Reading a nanobody interface against a bacterial cupin domain, one mutant at a time

The target is a bacterial protein domain of the cupin type-2 family, a fold built around a compact barrel of β-strands. Its sequence may be only one domain of a longer protein.

Target sequence: MKNLFDKKNIDWSKEISEILATGSNVRVERIVSTGQSSPKDFWYDQEEFEWVCVIQGEGIIDWADGARRTLKVGDWVLISPHEKHRVSSTTKEPPCIWLAFFWKE

The site considered here combines loops and strand edges. At its centre is the aromatic run F42, W43 and Y44, flanked by D41 and P39 on one side and by the acidic D45, E47 and E48 on the other. Nearby lie the loop S13, K14 and E15, the loop Q36 to S38, and the strand residues S17, R27 and E29. The surface therefore offers oily rings set among many negative charges.

The binder is a nanobody, a single antibody domain that usually grips its target with three variable loops, CDR1 to CDR3. Its residues are numbered straight along the chain shown, not by an antibody scheme.

Starting binder: QVQLVESGGGLVQAGGSLRLSCAASGSLSSLKLVGWYRQAPGKQRDFLAVIFRSDSTNYADSVKGRFTISRDNAKNTAYLQMNSLKVEDTAVYYCAADYTYNFDMGYWGQGTQVTVSS

Predicted starting complex, target first:
């Protein structure tokens, strides 16, 4: 049985990503953060749409335009291609678990 | 399964230039991002530059305008062009890459020493 809240594959020293499913232009990832955040001055700039939800803990996403979203359990955002963003904070206890869908049109 | 090997480090005078190379054992085009970090003695690794599969780039403020990241997928090599080098740029430089867009790069090279003399 597969469970998104499974405590396996937790590394307290780094973020771990697991691919749960793939299609021709889509992938689904489970990402476990244990307090990690994006390095200073680092911004993601990706080709894909990203729909991401927090299913445990909390995470904070910053956008380059100054927008900021604190995501609690059940909160989600849609990130468009090339929308520069970063993760400025994640909880360590409990670990922050993200469920993310990435796709291209 | 990807191995990264940096080269091109060495001794250079302040104001000079160096180009670092990062050779990948697997296909560079399959990586979501490739980046460069550096670590000076007694300090933590600092992010410098990243290039995404889309060729979009992002730089640390300390190197903007002086450093340029690039890649050549045909040669499976990423590059860091470093211009206007300063003594404070002295460090071990690391290439890193990841398949999955996580915060911690999944693959690291062994590093190449860059020493900038006055």
């Amino acid at each position: 049985m597969k469970n998104l809240f499974d405590k396996k594959n937790i590394d307290w020293s780094k973020e771990i990503s697991e691919i749960l499913a793939t299609g021709s232009n889509v992938r689904v990832e489970r990402i476990v953060s244990t307090g990690q955040s994006s390095p200073k001055d680092f911004w993601y700039d990706q080709e894909e749409f990203e729909w991401v939800c927090v299913i445990q803990g909390e995470g904070i996403i910053d956008w380059a335009d100054g927008a900021r979203r604190t995501l609690k359990v059940g909160d989600w955002v849609l990130i468009s291609p090339h929308e520069k963003h970063r993760v400025s904070s994640t909880t360590k206890e409990p670990p922050c678990i993200w469920l993310a869908f990435f796709w291209k049109e | 399964q990807v191995q990264l090997v940096e080269s091109g480090g060495g001794l250079v005078q302040a104001g000079g230039s160096l180009r670092l190379s990062c050779a990948a054992s697997g296909s560079l085009s399959s990586l979501k991002l490739v980046g460069w970090y550096r670590q000076a003695p007694g300090k933590q690794r600092d992010f410098l530059a990243v290039i995404f599969r889309s060729d979009s780039t992002n730089y640390a403020d300390s190197v903007k305008g002086r450093f340029t990241i690039s890649r050549d997928n045909a040669k499976n090599t990423a590059y860091l062009q470093m211009n206007s080098l300063k003594v404070e740029d002295t460090a071990v430089y690391y290439c890193a890459a990841d398949y999955t867009y996580n915060f911690d790069m999944g693959y690291w090279g062994q590093g190449t020493q860059v020493t900038v003399s006055s």

All structures and binding effects below are model predictions, not laboratory findings. For the starting binder, the model cannot settle on a placement against the target, so early outcomes often come without contacts to explain them. Each mutant is made from the running best, which at first is the starting binder.

What happens with S54→L, which puts a larger, oily side chain in place of a small polar one in CDR2?

Result: The mutant is predicted to bind more weakly, and the running best stays as it is. Neither S54 nor L54 has a dependable set of contacts, so the model gives no structural reason.

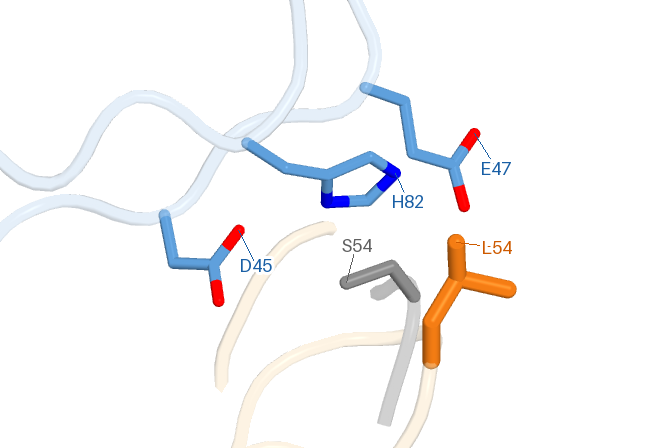
Close-up of S54→L, with the old side chain gray, the new one orange, and target residues D45, E47 and H82 blue. In every panel, a dashed line is a polar contact in that particular model; the text follows the consensus of the predictions, so the two can differ.

What does V50→I do, adding a little oily bulk at the start of CDR2?

Result: It comes out behind in the prediction and is not carried forward. The two side chains are chemically close, yet the loss is plain. With no settled placement before or after, its cause stays open.

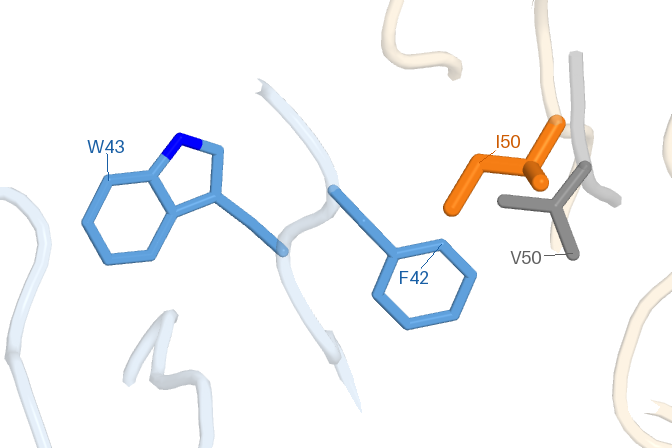
Close-up of V50→I, with target residues F42 and W43 drawn.

Does F52→V, which trades an aromatic ring in CDR2 for a smaller branched side chain, help or hurt?

Result: This mutant also falls behind in the prediction, so F52 is kept. Valine offers less surface for burial than phenylalanine, but no reliable contacts show whether that matters here.

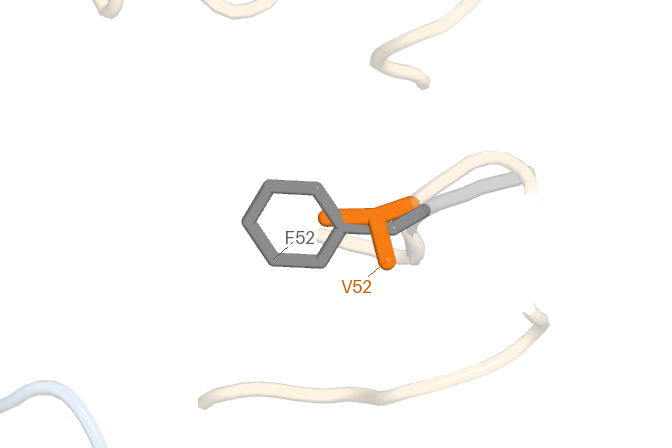
Close-up of F52→V, with the old binder laid onto the new pose and no target residue close enough to be drawn.

How does R53→K + N58→T fare, with one replacement keeping a positive charge in CDR2 and the other exchanging one polar side chain for another?

Result: The pair is predicted to bind about as well as the running best, which remains in place. Both replacements are mild ones, and neither position has dependable contacts in either design.

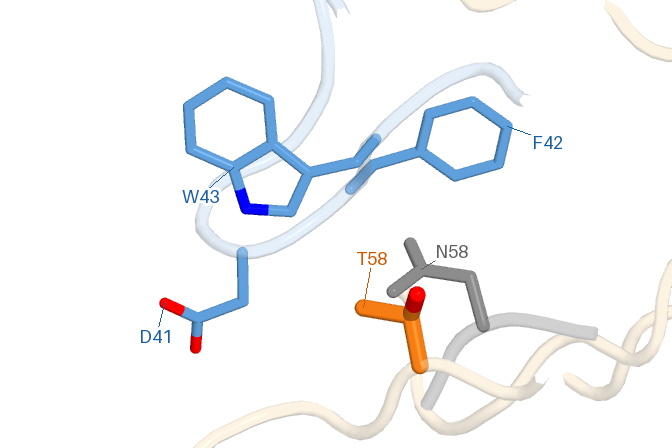
Close-up of N58→T, with target residues D41, F42 and W43 drawn.

What if the isoleucine returns beside a second CDR2 replacement, V50→I + S56→M?

Result: The double mutant is predicted to bind more weakly, and it is dropped. V50→I alone already comes out behind, so the share due to S56→M cannot be separated. Again, no settled contacts help.

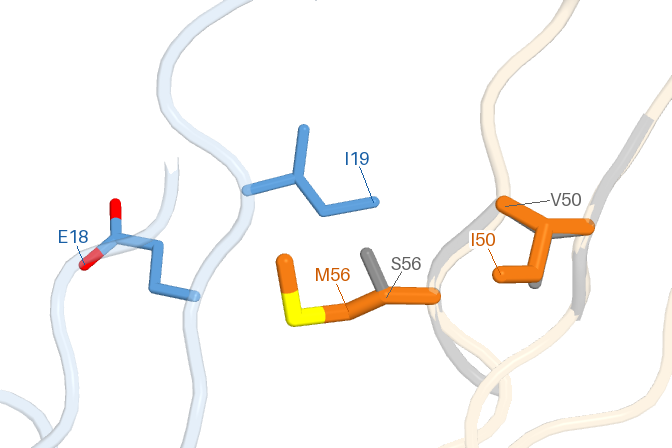
Close-up of S56→M and V50→I, with the old binder laid onto the new pose and target residues E18 and I19 drawn.

Can F103→W, which exchanges one aromatic side chain for a larger one in CDR3, shift the outcome?

Result: Hardly; the prediction puts it level with the running best, which stays. W103 makes slight contact with the target's Y44, where F103 had no dependable contact. One light touch is probably too little to matter.

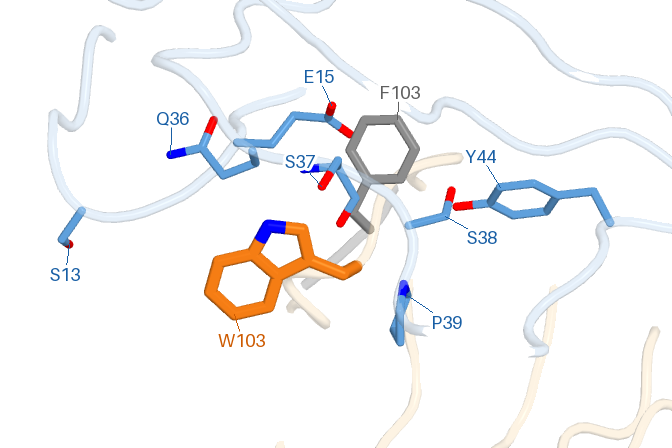
Close-up of F103→W, with target residues S13, E15, Q36, S37, S38, P39 and Y44 drawn.

What follows from N58→F, which replaces a polar CDR2 side chain with an aromatic one?

Result: Predicted binding weakens, and N58 is retained. Phenylalanine gives up asparagine's ability to form side-chain hydrogen bonds, but the model places neither version well enough to show whether that is the cause.

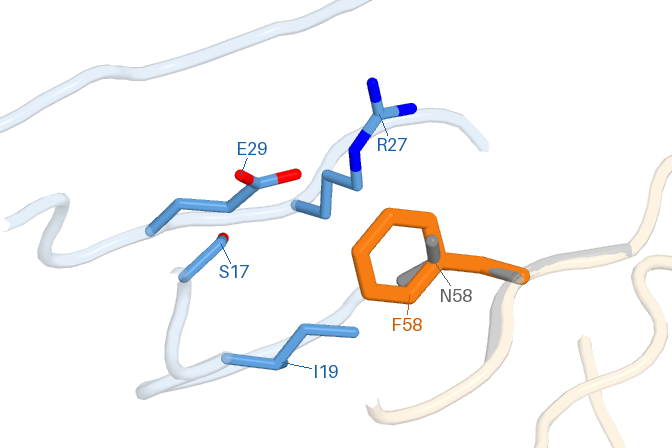
Close-up of N58→F, with the old binder laid onto the new pose and target residues S17, I19, R27 and E29 drawn.

And if two CDR2 positions both take large ring-bearing side chains, as in S56→H + N58→W?

Result: The combination comes out behind in the prediction and is set aside. The contacts are silent before and after, and the two effects cannot be told apart.

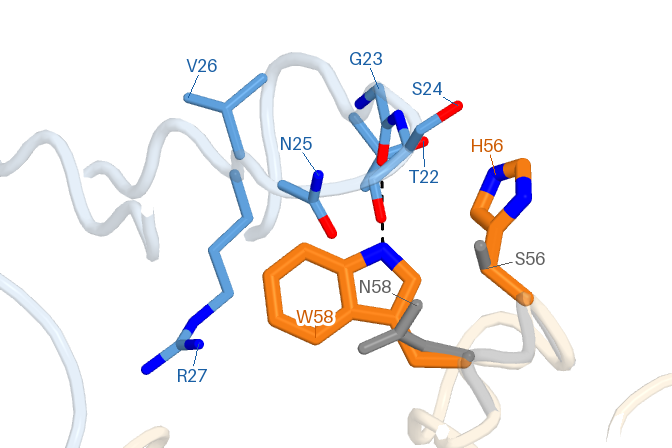
Close-up of N58→W and S56→H, with the old binder laid onto the new pose and target residues T22, G23, S24, N25, V26 and R27 drawn.

What does T100→N do in CDR3, where a small polar side chain gives way to one with an amide group?

Result: It is predicted to bind more tightly and becomes the running best. T100 had no dependable contacts, whereas N100 lightly meets the target's S17, I19, R27 and E29. The amide probably suits this largely polar, charged patch.

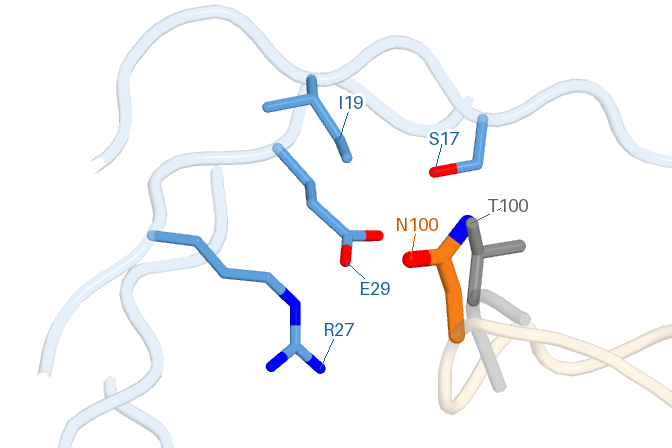
Close-up of T100→N, with target residues S17, I19, R27 and E29 drawn.

With N100 in place, what does N102→R bring by adding a positive charge two positions along CDR3?

Result: The prediction shows little difference, so the running best does not change. N102 only grazes E15, S17 and Y44. R102 forms a salt bridge with E29 and lies against I31, but leaves those earlier neighbours. The new attraction may simply offset what is given up.

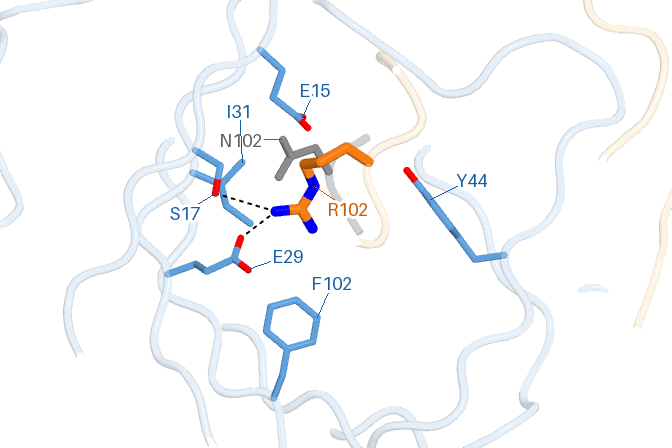
Close-up of N102→R, with target residues E15, S17, E29, I31, Y44 and F102 drawn.

How does CDR3 respond to F103→D + D104→N, which puts an acid where the ring was and removes the acid beside it?

Result: The double mutant is predicted to bind far more weakly and is rejected. In the running best, F103 rests against E15 and Y44 and its backbone hydrogen-bonds to Y44, while the side chain of D104 hydrogen-bonds to the backbone of E15. No dependable contact survives at either position. A negative charge at 103, close to the acidic E15, is a likely part of the problem.

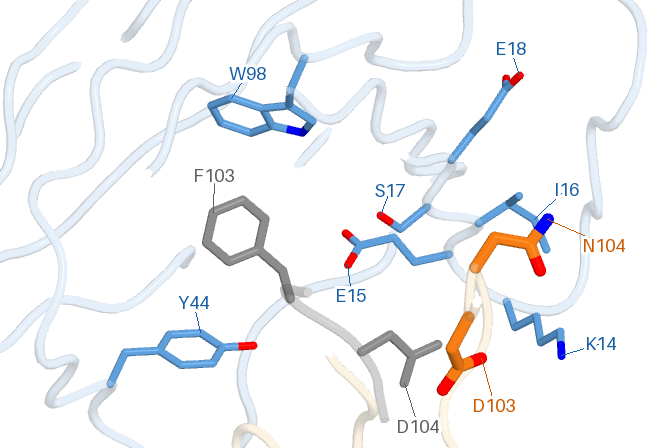
Close-up of F103→D and D104→N, with the variant laid onto the earlier design's pose and target residues K14, E15, I16, S17, E18, Y44 and W98 drawn.

What is the effect of Y59→P, a rigid residue in place of an aromatic one at the end of CDR2?

Result: It comes out behind in the prediction, and Y59 stays. The tyrosine has only a faint contact with D41, which P59 does not keep. Proline restricts the backbone, so a disturbed loop is a possible cause.

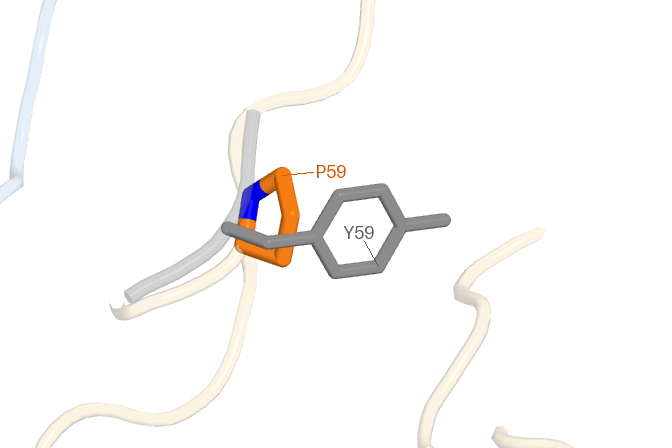
Close-up of Y59→P, with no target residue close enough to be drawn.

Will Y101→R + D104→E, a positive charge for a ring plus a slightly longer acid in CDR3, improve matters?

Result: No, predicted binding is weaker and the running best stands. Y101 lies against the target's Y44, Q46, E48 and F102 and hydrogen-bonds to E48; the side chain of D104 hydrogen-bonds to the backbone of E15. All of this disappears. Arginine could in principle attract E48, but it lacks the ring that suits Y44 and F102, which may count for more.

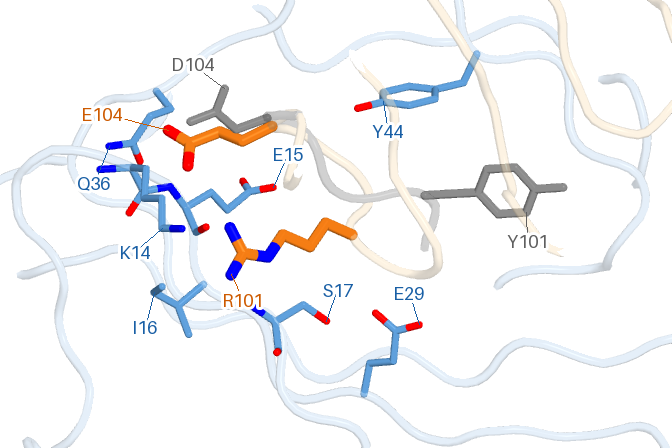
Close-up of Y101→R and D104→E, with the variant laid onto the earlier design's pose and target residues K14, E15, I16, S17, E29, Q36 and Y44 drawn.

What becomes of CDR2 under S54→T + N58→H, where both replacements remain polar but are larger?

Result: The mutant falls far behind in the prediction and is discarded. S54 has slight contact with D45, E47 and H82, while N58 lies against W43 and its side chain hydrogen-bonds to that residue's backbone. Neither set of contacts remains. Losing the N58 bond probably hurts, though the pair does not show which replacement is responsible.

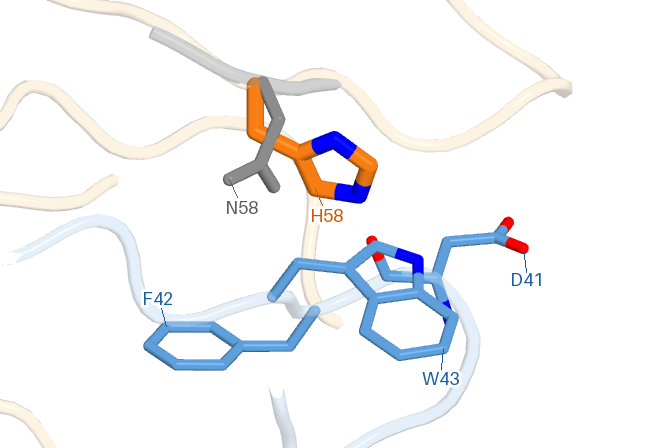
Close-up of N58→H, with the variant laid onto the earlier design's pose and target residues D41, F42 and W43 drawn.

Is N58→S + N100→L, one replacement in CDR2 and one in CDR3, any better?

Result: It is predicted to bind much more weakly, leaving the running best untouched. The N58 contacts with W43 vanish, as do the light ones from N100 to S17, I19, R27 and E29. Leucine cannot hydrogen-bond through its side chain, a likely handicap in that polar patch, but the two losses are not separable.

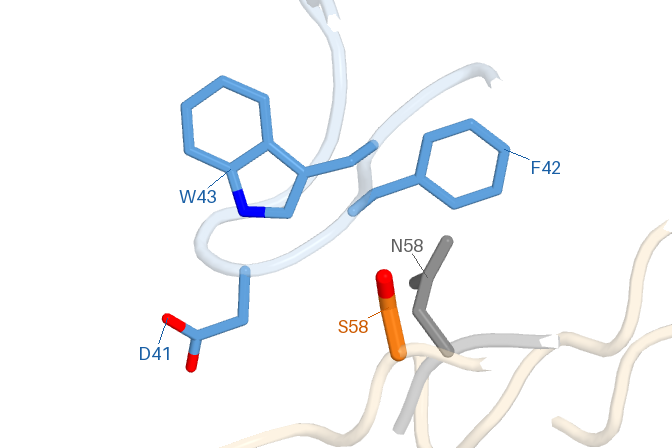
Close-up of N58→S, with target residues D41, F42 and W43 drawn.

What does S54→G + F103→L do, removing a side chain from CDR2 and swapping a ring for a smaller oily group in CDR3?

Result: The pair comes out far ahead in the prediction and is the new running best. The backbone of G54 now hydrogen-bonds to E47, where S54 had only slight contacts. L103 gives up the backbone bond to Y44 but gains one to E15, and it nestles against E15, Q36, S37, Y44 and V87. Elsewhere, F52 now meets F42 and A60 meets D41. A compact oily side chain may suit the space beside V87 and Y44, but the gain belongs to the pair.

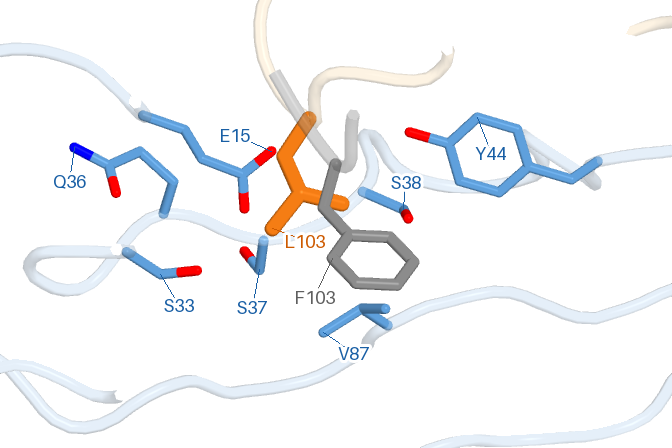
Close-up of F103→L, with target residues E15, S33, Q36, S37, S38, Y44 and V87 drawn.

On this new background, what does R53→S + N102→R do, in effect moving a positive charge from CDR2 to CDR3?

Result: This mutant is predicted to bind more tightly and replaces the running best. S53 has the same faint contact with E47 that R53 had. N102 hydrogen-bonded to S17; R102 instead lies against S17, and its backbone keeps the hydrogen bond to Y44. S56 loses a hydrogen bond to D45. These contacts do not explain the gain, and N102→R alone made little difference in an earlier background.

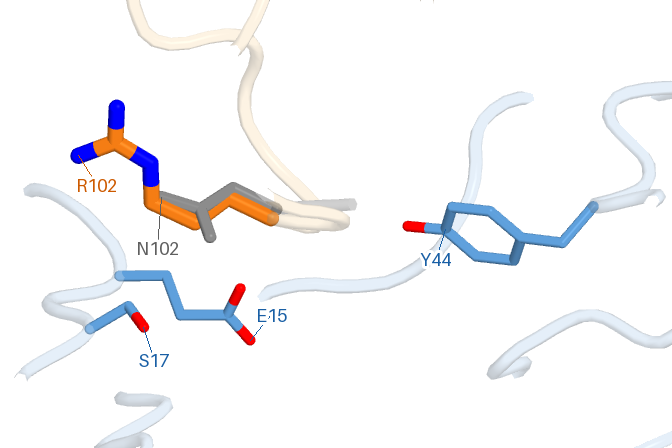
Close-up of N102→R, with target residues E15, S17 and Y44 drawn.

How does V50→S + G54→Y perform, with a polar residue for an oily one and a large ring where there was no side chain?

Result: Predicted binding drops sharply, and both original residues stay. V50 rests against F42 and G54 lightly touches E47; neither contact persists. Serine is a poorer partner than valine for an aromatic ring, which may explain part of the loss.

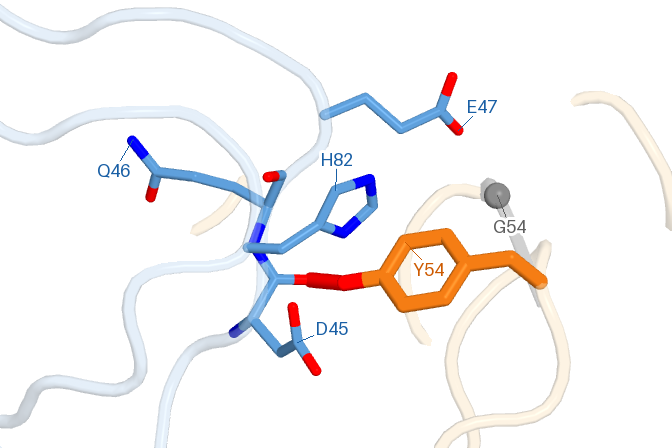
Close-up of G54→Y, with target residues D45, Q46, E47 and H82 drawn.

What happens with N58→R + D104→L, which adds a positive charge in CDR2 and removes a negative one from CDR3?

Result: It comes out far behind in the prediction and is not adopted. The hydrogen bond from N58's side chain to the backbone of W43 is gone, as are D104's light contacts with S13, K14, E15 and Q36. Losing the N58 bond is a plausible contributor, but blame cannot be divided.

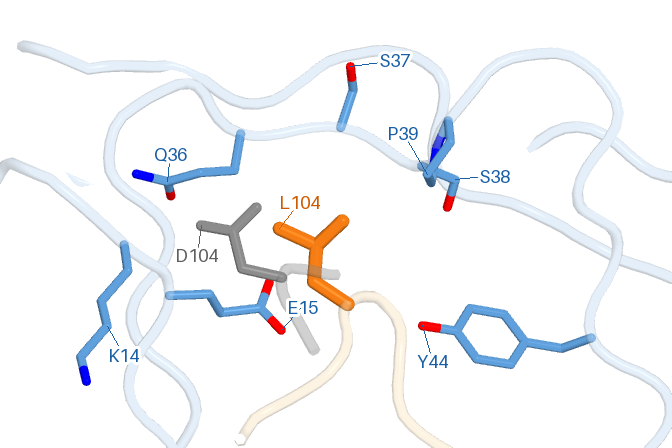
Close-up of D104→L, with target residues K14, E15, Q36, S37, S38, P39 and Y44 drawn.

The overall best is the mutant that added R53→S + N102→R. Relative to the starting binder it carries R53→S, S54→G, T100→N, N102→R and F103→L. It is predicted to bind far more tightly than the start, and the model now settles on a well-defined interface.

Final binder: QVQLVESGGGLVQAGGSLRLSCAASGSLSSLKLVGWYRQAPGKQRDFLAVIFSGDSTNYADSVKGRFTISRDNAKNTAYLQMNSLKVEDTAVYYCAADYNYRLDMGYWGQGTQVTVSS

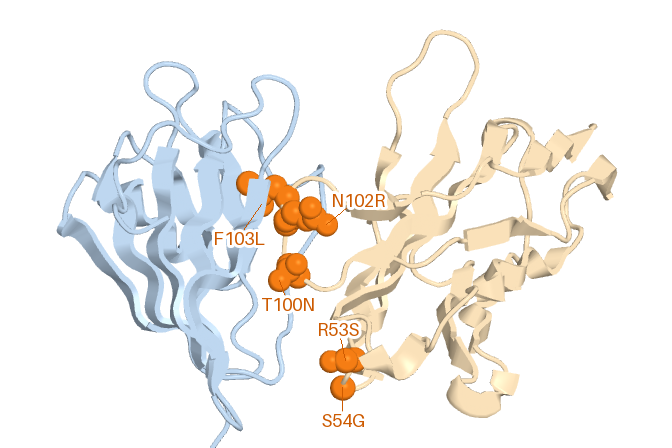
The whole final complex, with the target pale blue, the binder pale orange, and the side chains that differ from the start shown as orange spheres.

What does this target want from a binder? First, the predictions favor oily and aromatic side chains around F42 and Y44. In the final model L33, F47, V50 and F52 all meet F42, and Y101 covers Y44 while hydrogen-bonding to E48. V50→I and F52→V each come out behind alone, so these two positions seem to tolerate little change. L33 and F47 are never varied, so their importance is inferred from contacts only.

Second, the predictions favor keeping N58, whose side chain reaches the backbone of W43. Phenylalanine there loses ground alone; tryptophan, histidine, serine and arginine do so only in pairs. Threonine, paired with R53→K, is about level, but in a background without a settled pose, so the case for asparagine is good rather than closed.

Third, CDR3 appears to need different chemistry at neighbouring positions. Asparagine at 100 helps on its own and ends up hydrogen-bonded to E29. At 103 a compact oily residue looks best, with the caution that leucine arrived together with S54→G; tryptophan is no better than phenylalanine, and aspartate appears only in a much weaker pair. D104 is best left alone, since each pair that changes it loses. Arginine at 102 is acceptable, but its benefit is seen only alongside R53→S.

Fourth, position 54 seems to want very little side chain. Leucine loses alone, threonine and tyrosine lose in pairs, and glycine belongs to the pair with the largest gain. Proline at 59 is also best avoided.

Last, charge needs care. The acidic surface can reward a positive group, as in the final model's salt bridge between the binder's K32 and the target's E48, yet a new salt bridge to E29 brought no clear gain by itself. The predictions favor fitting the aromatic centre first and adding charge only where it costs no existing contact.